# Side chain choices in a minibinder against a DUF1330 protein

The target is a DUF1330 domain-containing protein from Alphaproteobacteria. Its binding site spans a helical stretch and the neighbouring strands, where a largely nonpolar patch is bordered by charged residues.

Target sequence: MAGYVLHHYNIIDRSRIEELGPRSLPIIEKYGGELIVASPMKTLAGSTSYTNMVMYRFESFEAAVTFYNSEEMIELRKFSSQVIEGFATVVPGHSETESVVKSGYFTR

Starting binder, 90 residues: SGFAEELIRKVRRALSEDNPHLIFDVFGVVKEVARSGELTYRQLRRRLRRIFRSLLEETEDPDNRERLRRMKRWGIRYAREQYRLLGLED

Predicted complex (target, then binder):
């Protein structure tokens, strides 16, 4: 099952925000991760002060945790803490199964 | 080439919209070309330099010119990292 890292944040230094992606993407990719979304947010309900989010998909929950706790990411966060402020979570994905459809479950 | 047109379109969008995450679209093009195996790192670097020179020639706004210089620098560094991850750096 996939693991997802979600990070919600505000940009506190817009002059350096465009440097963060180039430095983070190679680390994410080294650990098998894939960028899914990086965008400003529109709040539909509830209340939050955060206006941006990113989401990375990893091959597993454990891979996502390993990525986040890697030496490369610990070092990068010394830089990123000067540029963004927010929180990160890891969430498990649902099992990817087309087997219900492909197994003929719905056609029986 | 089709990648030059795509890169230019993504860079122009990143310069015109107030969304700093559009840099990821620019780097998506760089990644795709690097991973295609069609160019070496040095060939891609040379093309990136040419493309960004063309973008700078059409860009008068000082802030956008500085953003272009940074995008070039980071794009070339990102390209190098793609080849290192693949074990293909010359």
């Amino acid at each position: 099952m996939a693991g997802y890292v979600l990070h919600h944040y505000n940009i506190i230094d817009r002059s350096r925000i465009e440097e963060l992606g180039p430095r983070s993407l190679p680390i994410i990719e080294k650990y098998g991760g894939e960028l899914i979304v990086a965008s400003p947010m529109k709040t539909l309900a509830g209340s939050t002060s955060y206006t941006n989010m990113v989401m990375y998909r990893f091959e597993s929950f454990e891979a996502a945790v390993t990525f986040y706790n890697s030496e490369e990411m610990i070092e990068l966060r010394k830089f990123s803490s000067q540029v963004i402020e927010g929180f990160a979570t890891v969430v498990p994905g649902h099992s990817e199964t087309e087997s219900v459809v492909k197994s003929g479950y719905f056609t029986r | 080439s089709g990648f030059a047109e795509e890169l230019i379109r993504k860079v122009r969008r990143a310069l015109s919209e107030d969304n700093p995450h559009l840099i990821f679209d620019v780097f998506g093009v760089v990644k795709e070309v690097a991973r295609s195996g069609e160019l070496t790192y040095r060939q891609l670097r040379r093309r990136l330099r040419r493309i960004f020179r063309s973008l700078l020639e059409e860009t008068e706004d000082p802030d956008n010119r500085e953003r272009l210089r940074r995008m070039k620098r980071w794009g070339i560094r990102y390209a190098r990292e793609q080849y290192r991850l693949l074990g293909l750096e010359d």

The binder uses mainly helices 2 and 4, covering target Pro22 and Leu25 and reaching target Glu18 and Glu29 on either side. All structures and outcomes here are computed, and none is measured in a lab. Each trial mutates the template, the best binder so far. Target residues are marked as such, and all others are the binder's.

## Trial 1: tyrosine in place of both Phe24 and Met71

Predicted affinity increases greatly, and this variant becomes the template. On helix 2, Tyr24 covers target Gly21, Leu25, Leu35 and Ala38, as phenylalanine does. On helix 4, Met71 only grazes target Glu18, whereas Tyr71 lies against it and forms a hydrogen bond. Ile23 also gains contact with target Pro22. The contacts point toward position 71, but the gain belongs to the pair.

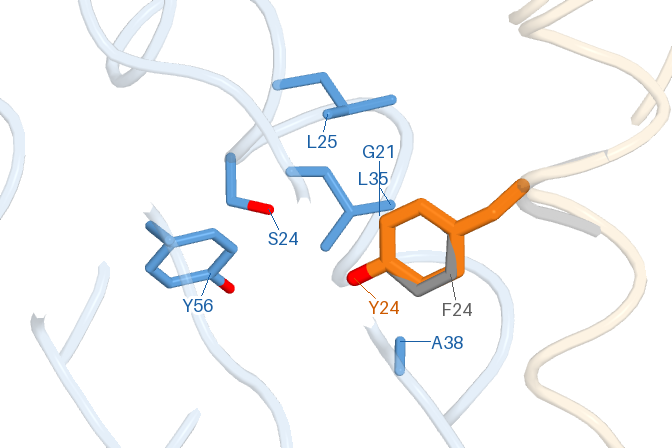
Tyrosine (orange) in place of Phe24 (gray), with target residues including Gly21, Leu25, Leu35 and Ala38 in blue. The close-ups each come from a single predicted structure, whose polar contacts are dashed; a bond that most other predictions lack is treated as absent in the text.

## Trial 2: leucine in place of Lys31, lysine in place of Trp74

By the model, this variant is far less likely to bind. In the template, Lys31 forms a salt bridge with target Glu29, and Trp74 spreads over target Glu18, Glu19 and Pro22. The variant cannot be placed reliably, so its contacts are unknown. Losing a charge pair and a broad ring together is a plausible cause.

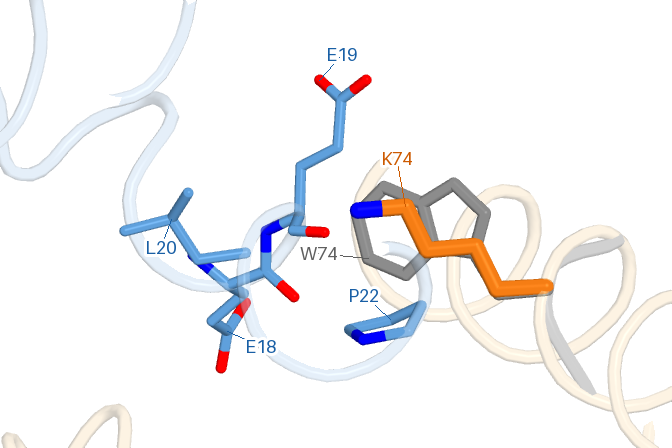
Lysine in place of Trp74, overlaid on the template's pose beside target Glu18, Glu19 and Pro22.

## Trial 3: glutamate in place of Ser54, serine in place of Glu81

The modelled interaction gets stronger, and both mutations carry forward. Position 54, on helix 3, has no lasting target contact in either form. On helix 4, Ser81 rests against target Pro26 as Glu81 does. The contacts do not explain the gain, though removing a negative charge facing a glutamate-rich helix may help.

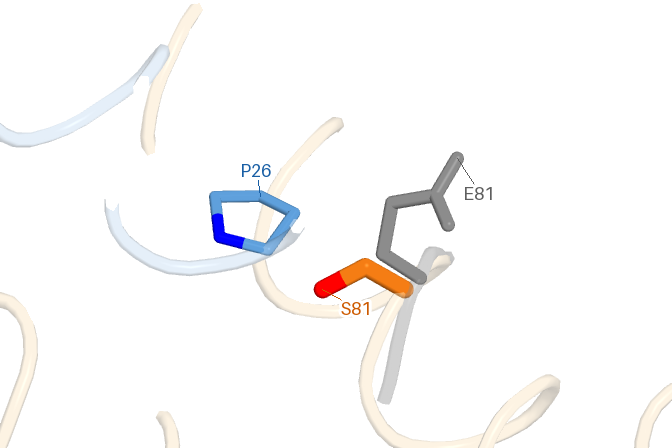
Serine in place of Glu81, beside target Pro26.

## Trial 4: lysine in place of Arg70, phenylalanine in place of Tyr71

Predicted affinity is about unchanged, and the template stays. Lys70 lacks the hydrogen bond from Arg70 to the backbone of target Ser15. Phe71 still lies against target Glu18 but has no hydroxyl to bond with it. Both hydrogen bonds therefore appear dispensable, suggesting that the ring is what counts at 71.

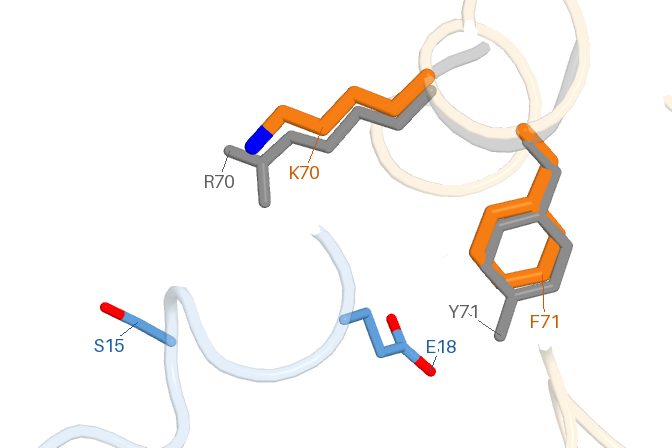
Lysine in place of Arg70 and phenylalanine in place of Tyr71, with target Ser15 and Glu18.

## Trial 5: glutamine in place of Asp18, leucine in place of Tyr71

The result is a predicted loss. Asp18, in a binder loop, forms a salt bridge with target Arg14, which neutral glutamine only brushes. Leu71 keeps none of tyrosine's hold on target Glu18, perhaps because it is shorter and lacks a flat face. Either change could be responsible.

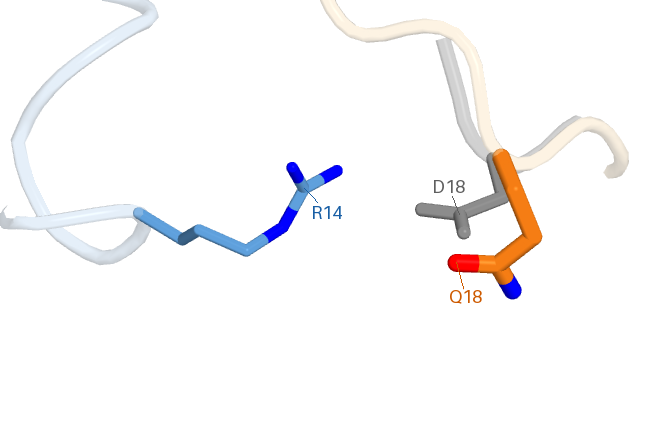
Glutamine in place of Asp18, near target Arg14.

## Trial 6: threonine in place of Pro20, glutamate in place of Ile23

Predicted affinity decreases. At the start of helix 2, Pro20 touches target Arg14 and Ile17, while Thr20 meets target Ile11 and hydrogen-bonds to target Asn52. Glu23 gives up isoleucine's contact with target Pro22 and sets a negative charge against target Glu18. Phe27 also loses target Leu25. Repulsion and poorer nonpolar packing may outweigh the new bond.

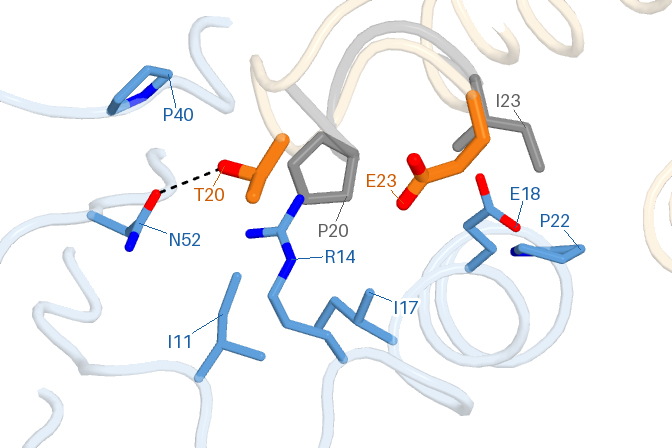
Threonine in place of Pro20 and glutamate in place of Ile23, with target Ile11, Ile17, Glu18, Pro22 and Asn52.

## Trial 7: phenylalanine in place of Tyr24, methionine in place of Tyr71

Restoring these starting residues makes the modelled interaction much weaker. Phe24 covers the same patch as tyrosine, while Met71 loses the hydrogen bond and scarcely reaches target Glu18. This mirrors trial 1 and again suggests a role for a ring at 71, without separating the two positions.

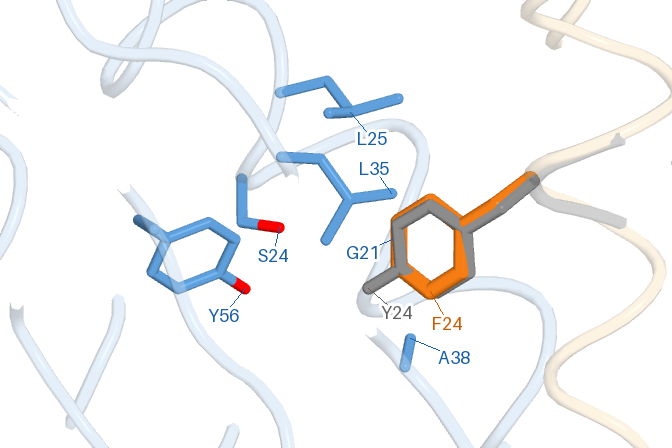
Phenylalanine in place of Tyr24, among target Gly21, Leu25, Leu35 and Ala38.

## Trial 8: leucine in place of Arg35, glutamate in place of Tyr71

This pair is predicted to be very damaging. Leu35, on helix 2, loses only arginine's glancing contact with target Glu29. Glu71 puts a like charge beside target Glu18 where a ring used to sit, which seems the likelier problem. Arg70 trades its backbone bond to target Ser15 for a salt bridge with target Glu18, and Ile23 leaves target Pro22.

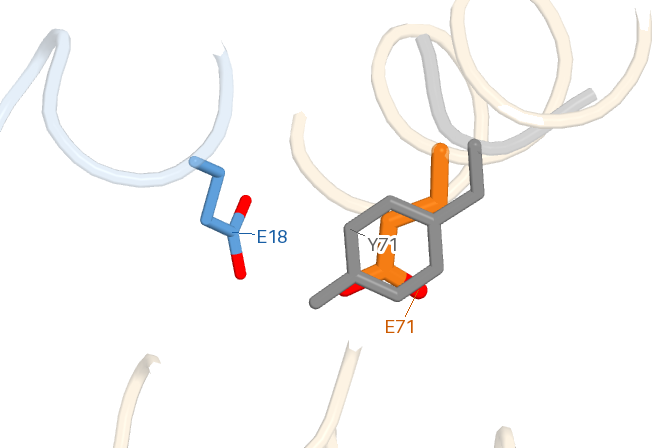
Glutamate in place of Tyr71, beside target Glu18.

## Trial 9: phenylalanine in place of His21, lysine in place of Leu85

Binding becomes less likely, by the model. His21 hydrogen-bonds to target Tyr9 and sits against target Ala38, Ser39 and Asn52 on the strands. Phe21 keeps these neighbours and adds target Pro40, but cannot form the bond. Lys85 retains leucine's contact with target Glu29 and adds a bond to its backbone. The added contacts may not make up for histidine's polar fit.

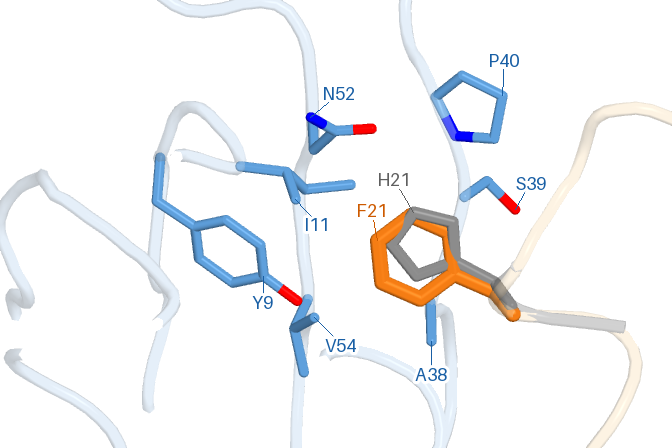
Phenylalanine in place of His21, with target Tyr9, Ala38, Ser39, Pro40 and Asn52.

## Trial 10: alanine in place of Asp18, asparagine in place of Arg70

The mutations are predicted to be tolerated, with no clear change, and the template stays. Ala18 gives up the salt bridge to target Arg14, and Asn70 the backbone bond to target Ser15. These contacts with target loop residues seem to contribute little, which makes Leu71 the likelier source of the loss in trial 5.

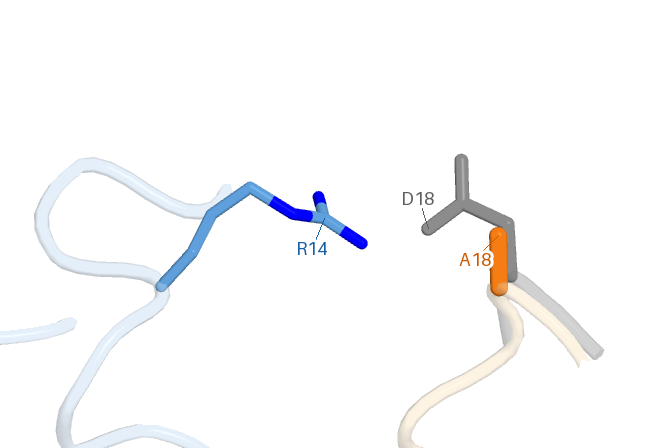
Alanine in place of Asp18, near target Arg14.

## Trial 11: tyrosine in place of His21, arginine in place of Trp74

Predicted affinity decreases sharply. Tyr21 keeps a hydrogen bond to target Tyr9, adds one to target Asn52 and touches target Pro40, which Asn19 no longer reaches. Arg74 stays on target Pro22 and forms a salt bridge with target Glu19, but loses tryptophan's contact with target Glu18. Tyrosine may be too bulky here, or a flexible arginine a poor substitute for the broad indole ring.

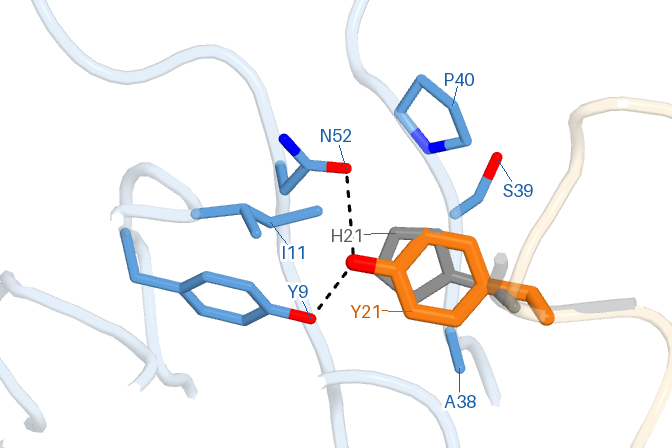
Tyrosine in place of His21, with target Tyr9, Pro40 and Asn52.

## Trial 12: leucine in place of Phe27, lysine in place of Arg35

These helix 2 mutations bring a predicted gain and enter the template. Leu27 touches target Pro22 and Leu25 just as phenylalanine does, and Lys35 drops arginine's faint contact with target Glu29. The smaller leucine might settle more easily against the target helix, but the contacts offer no clear explanation.

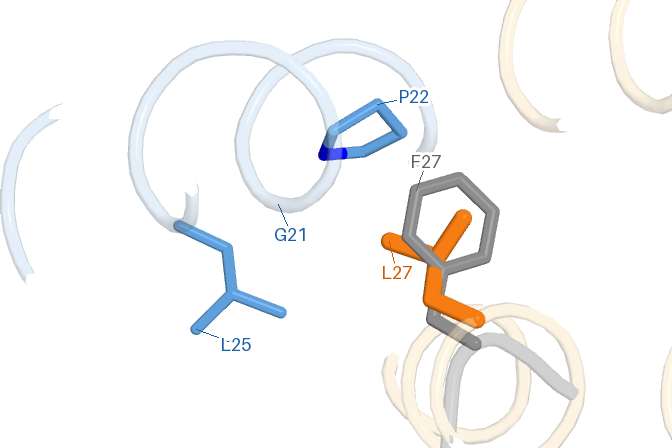
Leucine in place of Phe27, facing target Gly21, Pro22 and Leu25.

## Trial 13: phenylalanine in place of Pro20, asparagine in place of Arg67

The modelled interaction gets far weaker. Pro20 touches only target Ile17 in this template, while Phe20 also reaches target Tyr9, Ile11, Glu18 and Asn52. On helix 4, the short, neutral Asn67 loses arginine's salt bridge with target Glu18. The loss may reflect that missing bridge, crowding by the ring, or removal of a proline suited to starting a helix.

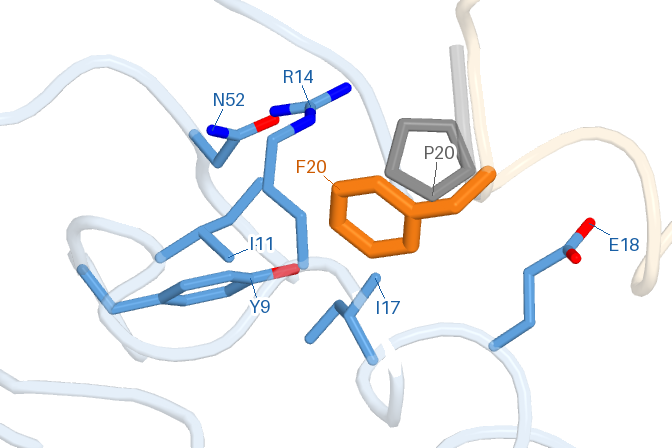
Phenylalanine in place of Pro20, among target Tyr9, Ile11, Ile17, Glu18 and Asn52.

## Trial 14: glutamate in place of Pro20, lysine in place of Ile23

A large predicted loss follows. Pro20 and Ile23 rest on target Ile17 and Pro22 respectively, but neither charged replacement holds a contact, and the binder shifts. The links from Asp18 to target Arg14 and from Asn19 to target Pro40 disappear, and the His21 hydrogen bond moves from target Tyr9 to the backbone of target Ala38. Arg73 now pairs with target Glu18, and Trp74 touches target Gly21. Charges seem poorly suited to these two nonpolar spots.

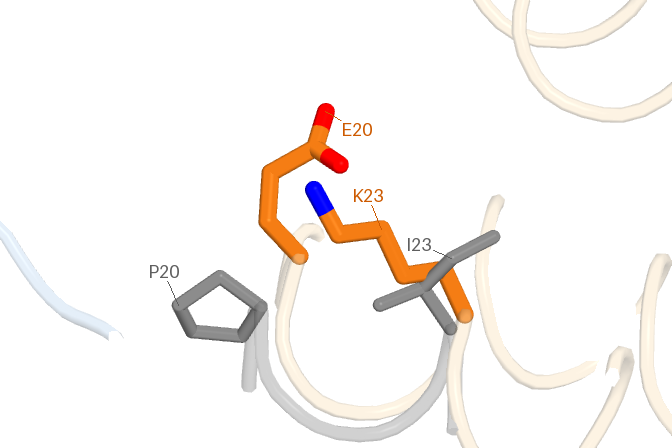
Glutamate in place of Pro20 and lysine in place of Ile23, with the template overlaid on the new pose.

## Trial 15: phenylalanine in place of Tyr24, asparagine in place of Tyr78

The model rates this variant less likely to bind. Position 24 again keeps its contacts. Tyr78, on helix 4, spans target Leu25, Pro26 and Glu29 and hydrogen-bonds to the last. Asn78 retains only target Pro26 and adds a bond to the backbone of target Pro22, while Gln82 loses its bond to target Glu29. Thinner coverage of the target helix probably contributes.

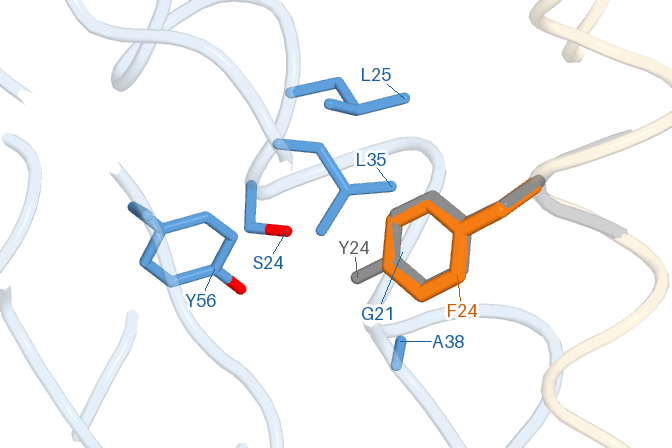
Phenylalanine in place of Tyr24, with target Gly21, Leu25, Leu35 and Ala38.

## Trial 16: serine in place of Tyr78, valine in place of Leu85

Predicted affinity falls steeply. Neither smaller residue stays in touch with the target, so tyrosine's contacts go, along with leucine's on target Glu29. Ser81 also leaves target Pro26, and Gln82 no longer bonds to target Glu29. This end of helix 4 appears to need longer side chains to stay engaged.

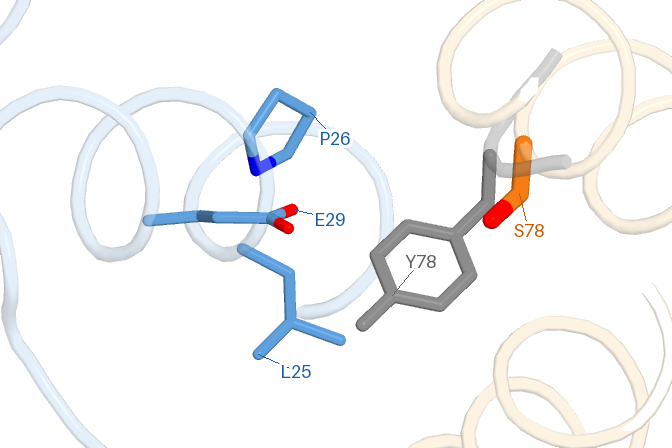
Serine in place of Tyr78, opposite target Leu25, Pro26 and Glu29.

## Trial 17: lysine in place of Arg67, isoleucine in place of Leu85

The pair is predicted to be damaging. Lys67 keeps the positive charge but loses the salt bridge, hardly reaching target Glu18. Ile85 touches target Glu29 as leucine does. Arginine's longer reach and forked tip may matter, although isoleucine's lower preference for helices could also contribute.

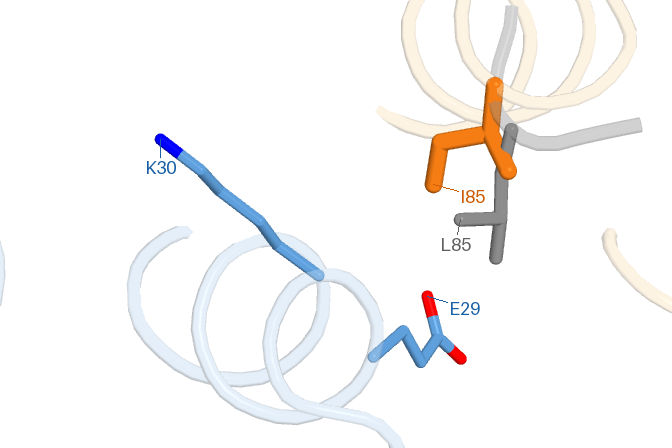
Isoleucine in place of Leu85, beside target Glu29 and Lys30.

## Trial 18: isoleucine in place of Leu27, histidine in place of Gln82

The modelled interaction weakens greatly. Ile27 keeps leucine's contacts with target Pro22 and Leu25, while His82 loses glutamine's hydrogen bond to target Glu29 and finds no other steady partner on the target. The lost bond is the visible change, but isoleucine's branching near the backbone may also fit poorly.

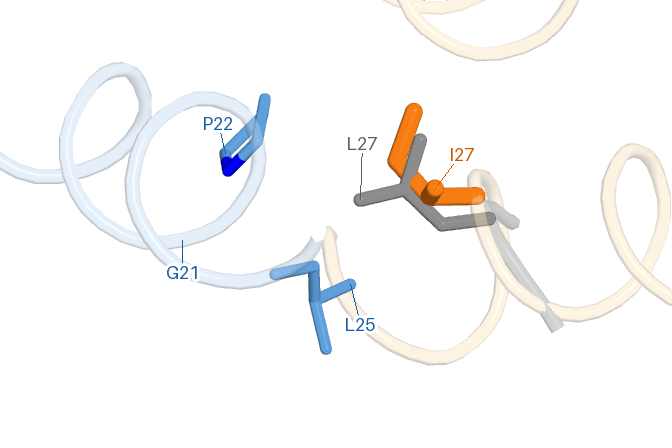
Isoleucine in place of Leu27, facing target Gly21, Pro22 and Leu25.

## The resulting design

The best design of the series is the variant from trial 12, predicted to be far more likely to bind than the start, with a confidently modelled interface. It carries Tyr24 and Tyr71 from trial 1, Glu54 and Ser81 from trial 3, and Leu27 and Lys35 from trial 12.

Final sequence: SGFAEELIRKVRRALSEDNPHLIYDVLGVVKEVAKSGELTYRQLRRRLRRIFRELLEETEDPDNRERLRRYKRWGIRYARSQYRLLGLED

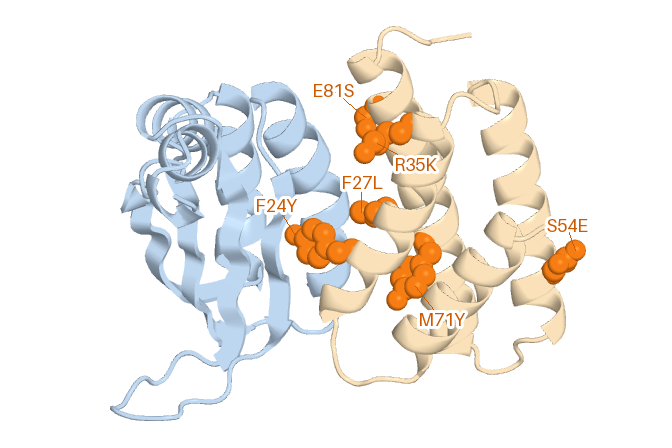
The final complex, with the target pale blue, the binder pale orange and side chains that differ from the start as orange spheres.

## What this target wants from a binder

Mutations come in pairs throughout, so preferences at single positions are inferences. On helix 2, the predictions favor compact nonpolar residues (Pro20, Ile23 and Leu27) against target Ile17, Pro22 and Leu25. They also favor histidine at 21 bonding to target Tyr9. Tyr24 covers the central patch, though the value of its hydroxyl is unresolved.

On helix 4, they favor aromatic rings at 71, 74 and 78 lying along the target helix, with small, neutral serine at 81 and leucine at 85. The flanking glutamates appear best met by positive or hydrogen-bonding partners: Arg67 for target Glu18, and Lys31, Tyr78 and Gln82 for target Glu29. Positions 18 and 70 seem open to change.

The predictions argue against acidic residues beside target Glu18, charges at 20 and 23, larger rings at 20 and 21, and replacing the helix 4 aromatics with smaller or flexible side chains. Added contacts alone are a poor guide, since several variants gain hydrogen bonds or salt bridges and still lose predicted affinity.